The target is a RAMA domain-containing protein from Sphingobacteriaceae, or possibly one domain of it. The binding site spans its acidic N-terminal stretch, the start of a helix and the neighboring loops.

Target sequence: MKYIEEPDITLEMLINVGLIDVGTILYASSDNAVTAILNVDGSITLTLNGLTKKYPYPSGAARAIRGVSISGWVFWRVKENNQFIELLKIKKRYLDL

The starting design is an 80-residue helical minibinder: SLESQVDSLFKRVAGPSGKLEPQDIVDIIIDKYHGYATQEDIDLFNELVEKNYEKIKKNMNYDFFREMVLAFFRIIERRQ

Here is the predicted structure of the unmutated complex.
């Protein structure tokens, strides 16, 4: 396999171009009652069992809930027009700019 | 280039606590390359990291991190 070329796209970049807003509620795909908050720097604030932590990227926050490594871009969803869409869909909008 | 991608990821991997756990490395690699991997690939990579947990924790530097990225690519590649 040739090495994979992938641009380094962060949630902060999506915020800066207006594709997602600071303070947006992120919903866990495993349970919509589990939520996190998107911070201005692209980090994610999550409270579990009364303990609040900041996660620098979505996959770390997803692992905190699932207990196993999983893609946070697929795991975390936002509510848009009464539908839940993955962060990955918003990343794809950025790639299309 | 691969070098610029790996360098960018390595600079981002430091945790807020100032301690780097091997699972933080898995998380950032998956965060970037998830579109090329199945969950099975991710699970295999996590098992590799867990089996080598202490070695990874003790030896983490740029060269070792690059080897871990390449190990993930090899897991994906085994499926052709």
């Amino acid at each position: 396999m040739k090495y994979i070329e992938e641009p380094d796209i962060t949630l902060e970049m999506l915020i800066n171009v207006g594709l997602i807003d600071v303070g947006t509620i992120l919903y866990a795909s495993s349970d919509n009652a589990v939520t996190a908050i998107l911070n201005v720097d692209g980090s994610i604030t999550l409270t579990l069992n009364g303990l609040t932590k900041k996660y620098p990227y979505p996959s770390g926050a997803a692992r905190a809930i699932r207990g196993v490594s999983i893609s946070g871009w697929v795991f975390w969803r936002v509510k848009e027009n009464n539908q839940f869409i993955e962060l990955l869909k918003i990343k794809k909008r950025y790639l299309d700019l | 280039s691969l070098e610029s991608q790996v360098d960018s990821l390595f600079k981002r991997v430091a945790g807020p606590s100032g301690k780097l756990e091997p699972q933080d490395i898995v998380d950032i690699i998956i965060d970037k390359y998830h579109g090329y991997a199945t969950q099975e690939d991710i699970d295999l990579f996590n098992e590799l990291v867990e089996k080598n947990y202490e070695k990874i924790k003790k030896n983490m530097n740029y060269d070792f991190f690059r080897e871990m990225v390449l190990a993930f690519f090899r897991i994906i590649e085994r499926r052709q």

Nothing here has been assayed: every structure and every effect on binding is a model's prediction. Each step edits the baseline, meaning the best design so far.

Step 1 is D24S, and predicted affinity stays about level. The binder's Asp24 forms a salt bridge with the target's Arg63 and a backbone hydrogen bond to its Tyr57. Serine keeps neither, but the binder's Val13 now leans on that tyrosine, which may compensate. The baseline stays.

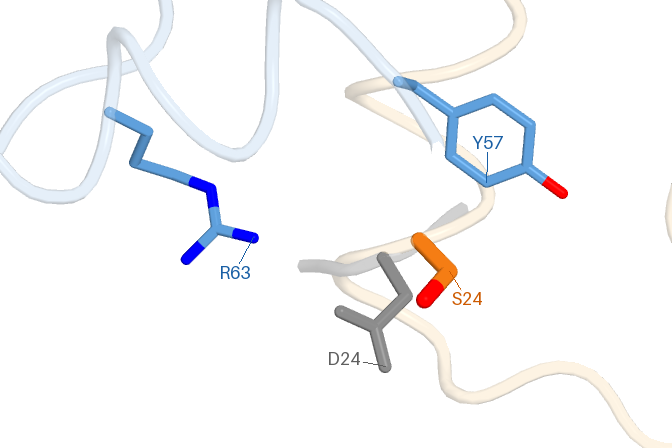
D24S beside the target's Tyr57 and Arg63, with the old side chain gray, the new one orange and target residues blue. Dashes in these pictures mark polar contacts in a single prediction; only those that persist from model to model count as bonds in the text.

Step 2 is N46L, and modelled binding deteriorates sharply. Asn46, on the binder's third helix, hydrogen-bonds to the target's Ser69. A leucine side chain cannot make that bond, which may be why the binder can no longer be placed reliably. The edit is dropped.

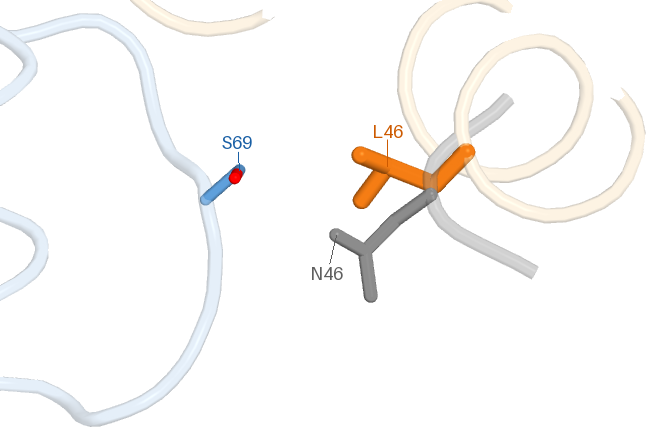
N46L next to the target's Ser69.

After step 3, E77R, computed affinity is essentially unchanged. The binder's Glu77 rests against the target's Met1, while arginine only grazes Met1, Lys2 and Tyr3. Charge seems to matter little here, and the baseline stands.

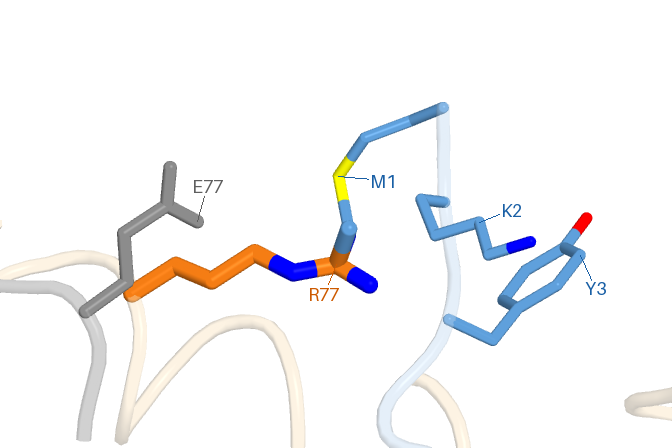
E77R with the target's Met1, Lys2 and Tyr3.

The E77H mutant of step 4 is expected to bind much as the baseline does. Histidine preserves the packing against the target's Met1. Elsewhere, the binder's Asn46 loses its bond to the target's Ser69 at no evident cost, so losing that bond may not fully explain step 2. The edit is not kept.

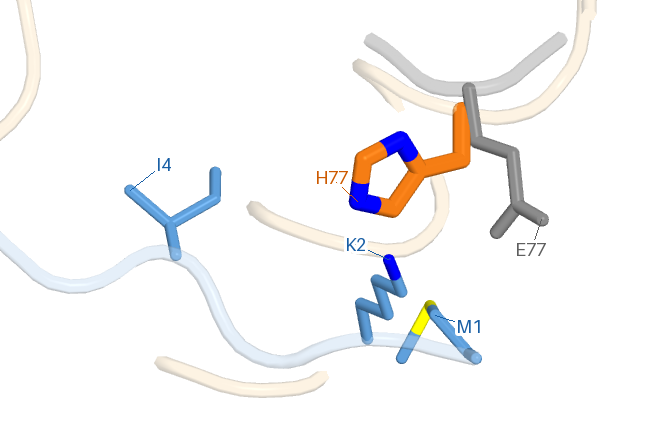
E77H with the target's Met1, Lys2 and Ile4.

In step 5, N46D is predicted to make a better binder. Aspartate retains the hydrogen bond to the target's Ser69, adds one to its backbone and packs against it. A carboxylate can accept bonds from both a hydroxyl and a backbone NH, so it plausibly suits this loop better than asparagine, and far better than leucine. Although the binder's Asp24 loses its salt bridge to the target's Arg63, N46D joins the baseline.

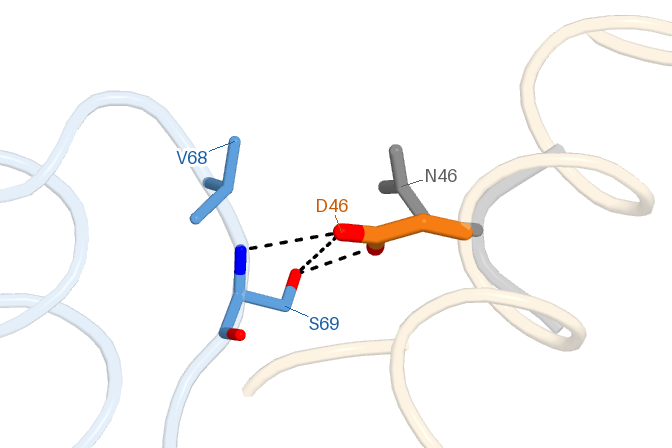
N46D beside the target's Val68 and Ser69.

Step 6, K32Y, seems to hurt predicted binding badly. The binder's Lys32 hydrogen-bonds to the backbone of the target's Glu6 and Pro7 and lies along Glu6. With tyrosine, no dependable binding arrangement emerges. A flexible, positive side chain probably fits this acidic stretch better than a bulky ring, and lysine stays.

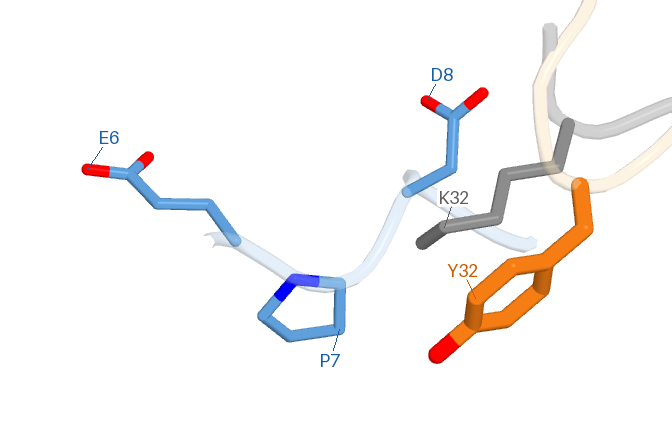
K32Y with the target's Glu6, Pro7 and Asp8.

Step 7 is S1T/D27T/I30V, and predicted affinity falls. The binder's Asp27 forms a salt bridge with the target's Arg63; threonine gives this up, despite gaining a hydrogen bond to the target's Tyr57. Shortening the binder's Ile30 loosens its contact with the target's Ser71, while position 1 remains peripheral. The lost charge pair is a reasonable suspect, but the edits are not separated. None is kept.

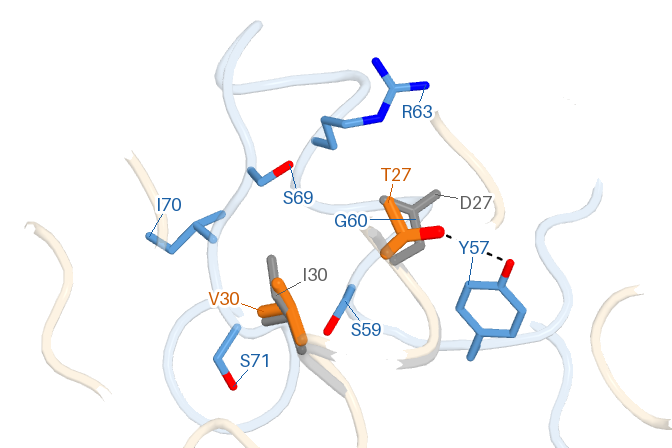
D27T and I30V among target residues including Tyr57, Arg63 and Ser71.

With G35S in step 8, modelled binding holds about steady. Neither glycine nor serine makes lasting contact with the target from this spot on the binder's second helix, and the baseline is unchanged.

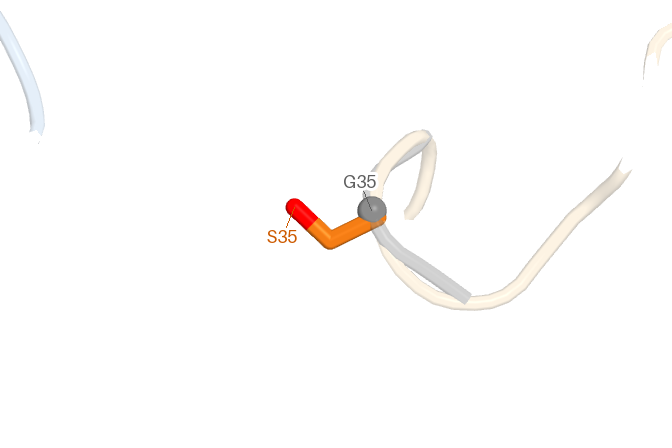
G35S, with no target residue near enough to draw.

After step 9, D27N/D31N/K32F, computed affinity is greatly reduced. In the baseline, the binder's Asp27 pairs with the target's Arg63, its Asp31 bonds to the target's Ser59 and Trp73, and its Lys32 holds the N-terminal backbone. Removing all three charges leaves the binder's placement uncertain. The result echoes steps 6 and 7, though no single edit can be blamed, and the set is discarded.

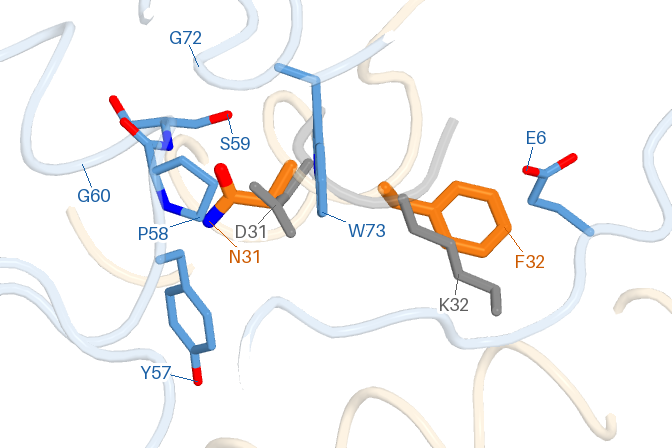
D31N and K32F laid onto the earlier design's pose, near target residues including Glu6, Ser59 and Trp73.

The Q5H mutant of step 10 is expected to bind about as well as the baseline. Like the binder's Gln5, histidine hydrogen-bonds to the backbone of the target's Ile4 and Glu6 and packs against Glu5. It appears to do the same job, so the baseline keeps glutamine.

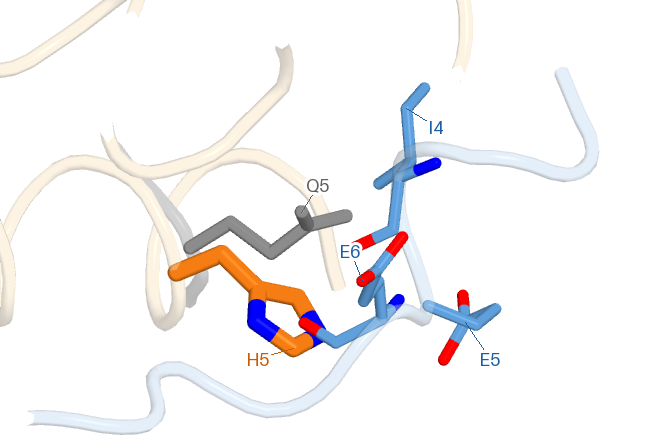
Q5H alongside the target's Ile4, Glu5 and Glu6.

In step 11, S8R is predicted to leave binding much the same. The binder's Ser8 hydrogen-bonds to the target's Asp8, whereas arginine finds no stable partner despite its complementary charge. That bond looks dispensable, perhaps because the binder's Lys32 now touches the same aspartate. The edit is set aside.

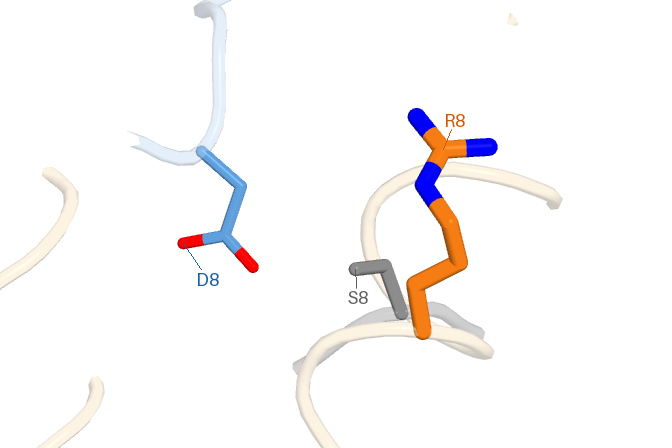
S8R near the target's Asp8.

Step 12, A14K, seems to help predicted binding. Ala14, in a binder loop, has no persistent contact with the target. Lysine lies against the target's Pro56 and makes a backbone hydrogen bond to its Tyr57, while the binder's Pro16 gains contact with the target's Tyr55. No new salt bridge appears, so the benefit may come from how the loop sits. A14K is carried forward.

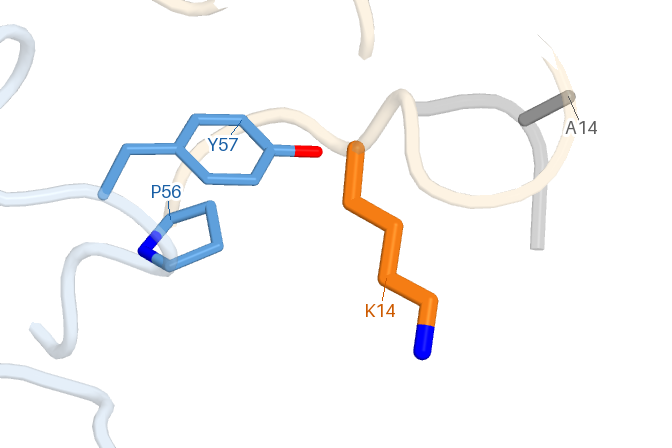
A14K with the target's Pro56 and Tyr57, the old binder laid onto the new pose.

Step 13 is I42F/F73L/E77K, and predicted affinity improves. The binder's Ile42 packs against only Ser69 of the target, but phenylalanine spreads across Ser69, Ile70 and Ser71. The binder's His34 also gains a hydrogen bond to that Ser71. On the fourth helix, Leu73 merely brushes the target's Met1 and Ile4, where phenylalanine packed, and Lys77 keeps the Met1 contact. Broader coverage by Phe42 is an appealing explanation, but it is never tested alone. All three enter the baseline.

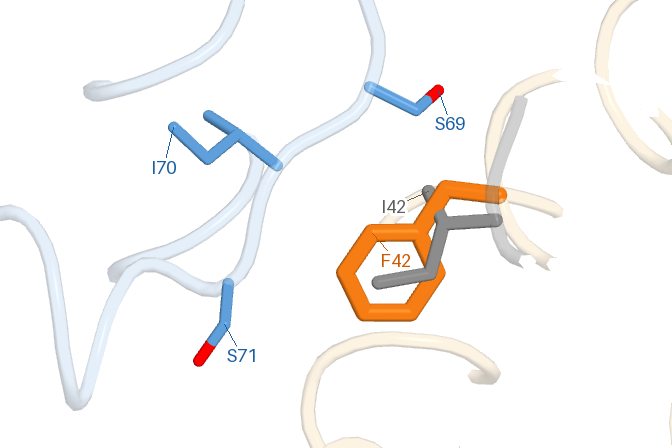
I42F against the target's Ser69, Ile70 and Ser71.

Step 14 repeats G35S on the new baseline, and modelled binding hardly moves. Where glycine has no stable contact, serine just skims the target's Glu6, apparently too lightly to matter. Glycine stays.

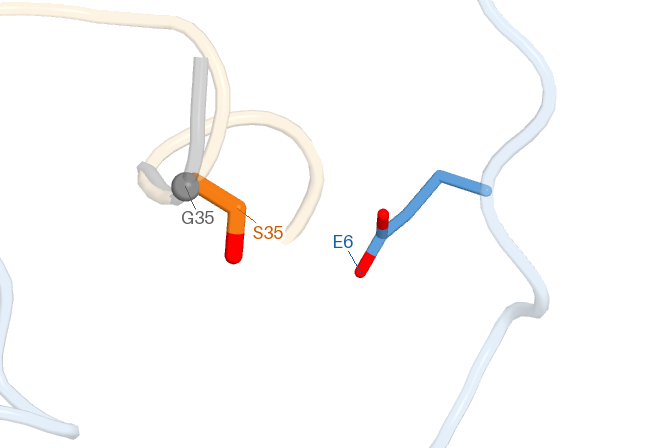
G35S near the target's Glu6.

After step 15, S1Y/R12L/I30A, computed affinity drops steeply. The binder's Arg12 forms a salt bridge with the target's Asp8, packs against its Thr10 and makes a backbone bond to its Tyr57. The binder's Ile30 rests on the target's Ser69, while binder Ser1 is marginal. Losing arginine's charge and isoleucine's bulk could both matter, but the variant has no trustworthy pose to inspect. It is dropped.

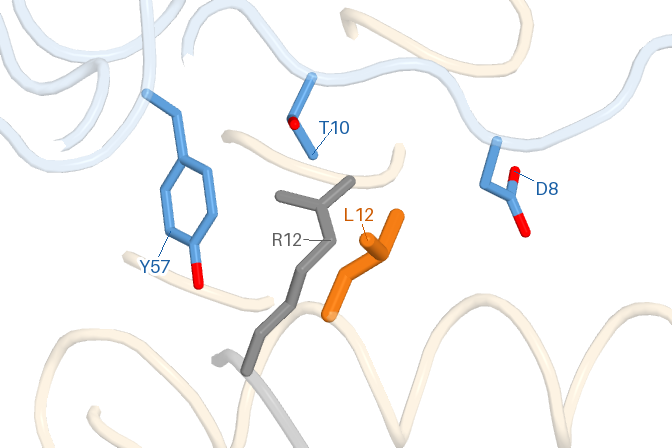
R12L with the target's Asp8, Thr10 and Tyr57.

The R12H/K14L/K77L mutant of step 16 is expected to bind far less tightly than the baseline. The binder's His12 packs against the target's Tyr57 but lacks arginine's salt bridge and backbone bond. Its Leu14 and Pro16 let go of the target's Tyr55 to Tyr57 segment, and its Leu77 shifts from the target's Met1 to Lys2 and Ile4. New contacts with the target's Arg63 apparently cannot make up the difference. Each edit's share is unknown, and none is kept.

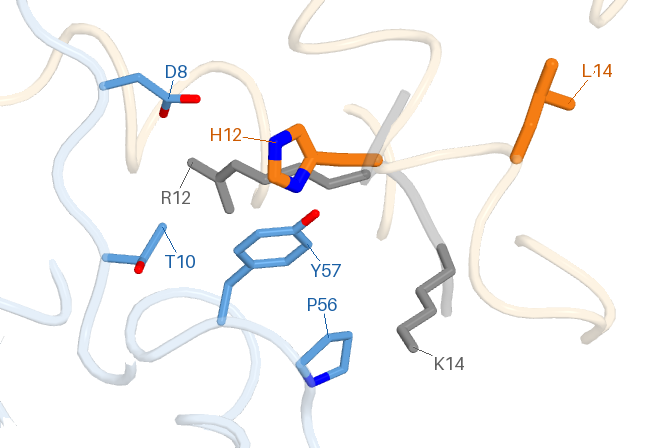
R12H and K14L with the target's Asp8, Thr10, Pro56 and Tyr57.

The best design is the one from step 13, carrying A14K/I42F/N46D/F73L/E77K. It is predicted to bind far better than the start, with a confidently modelled interface.

Final sequence: SLESQVDSLFKRVKGPSGKLEPQDIVDIIIDKYHGYATQEDFDLFDELVEKNYEKIKKNMNYDFFREMVLAFLRIIKRRQ

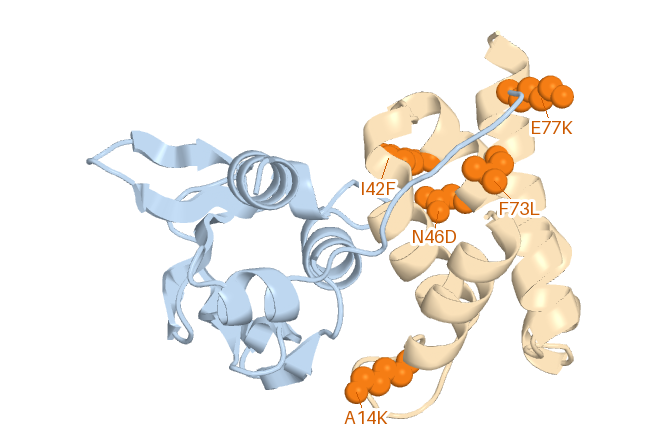
The final complex, with the target pale blue, the binder pale orange and side chains that differ from the start as orange spheres.

So what does this target want? Around its Ser69, the predictions favor aspartate at binder position 46, bonding to both side chain and backbone, and possibly an aromatic ring at 42. Along the target's Tyr55 to Tyr57, they favor a closely seated binder loop with Lys14 and Pro16.

They also favor keeping complementary charges: the binder's Lys32 at the acidic N-terminal stretch and, on the evidence of combined edits only, its Arg12 facing the target's Asp8, its Asp27 facing Arg63 and its Asp31 facing Trp73. Binder positions 5, 8, 24, 35 and 77 tolerate the single edits tried. The predictions argue against leucine at 46 and an aromatic ring at 32, and suggest caution about neutralizing those charges or shrinking the binder's Ile30.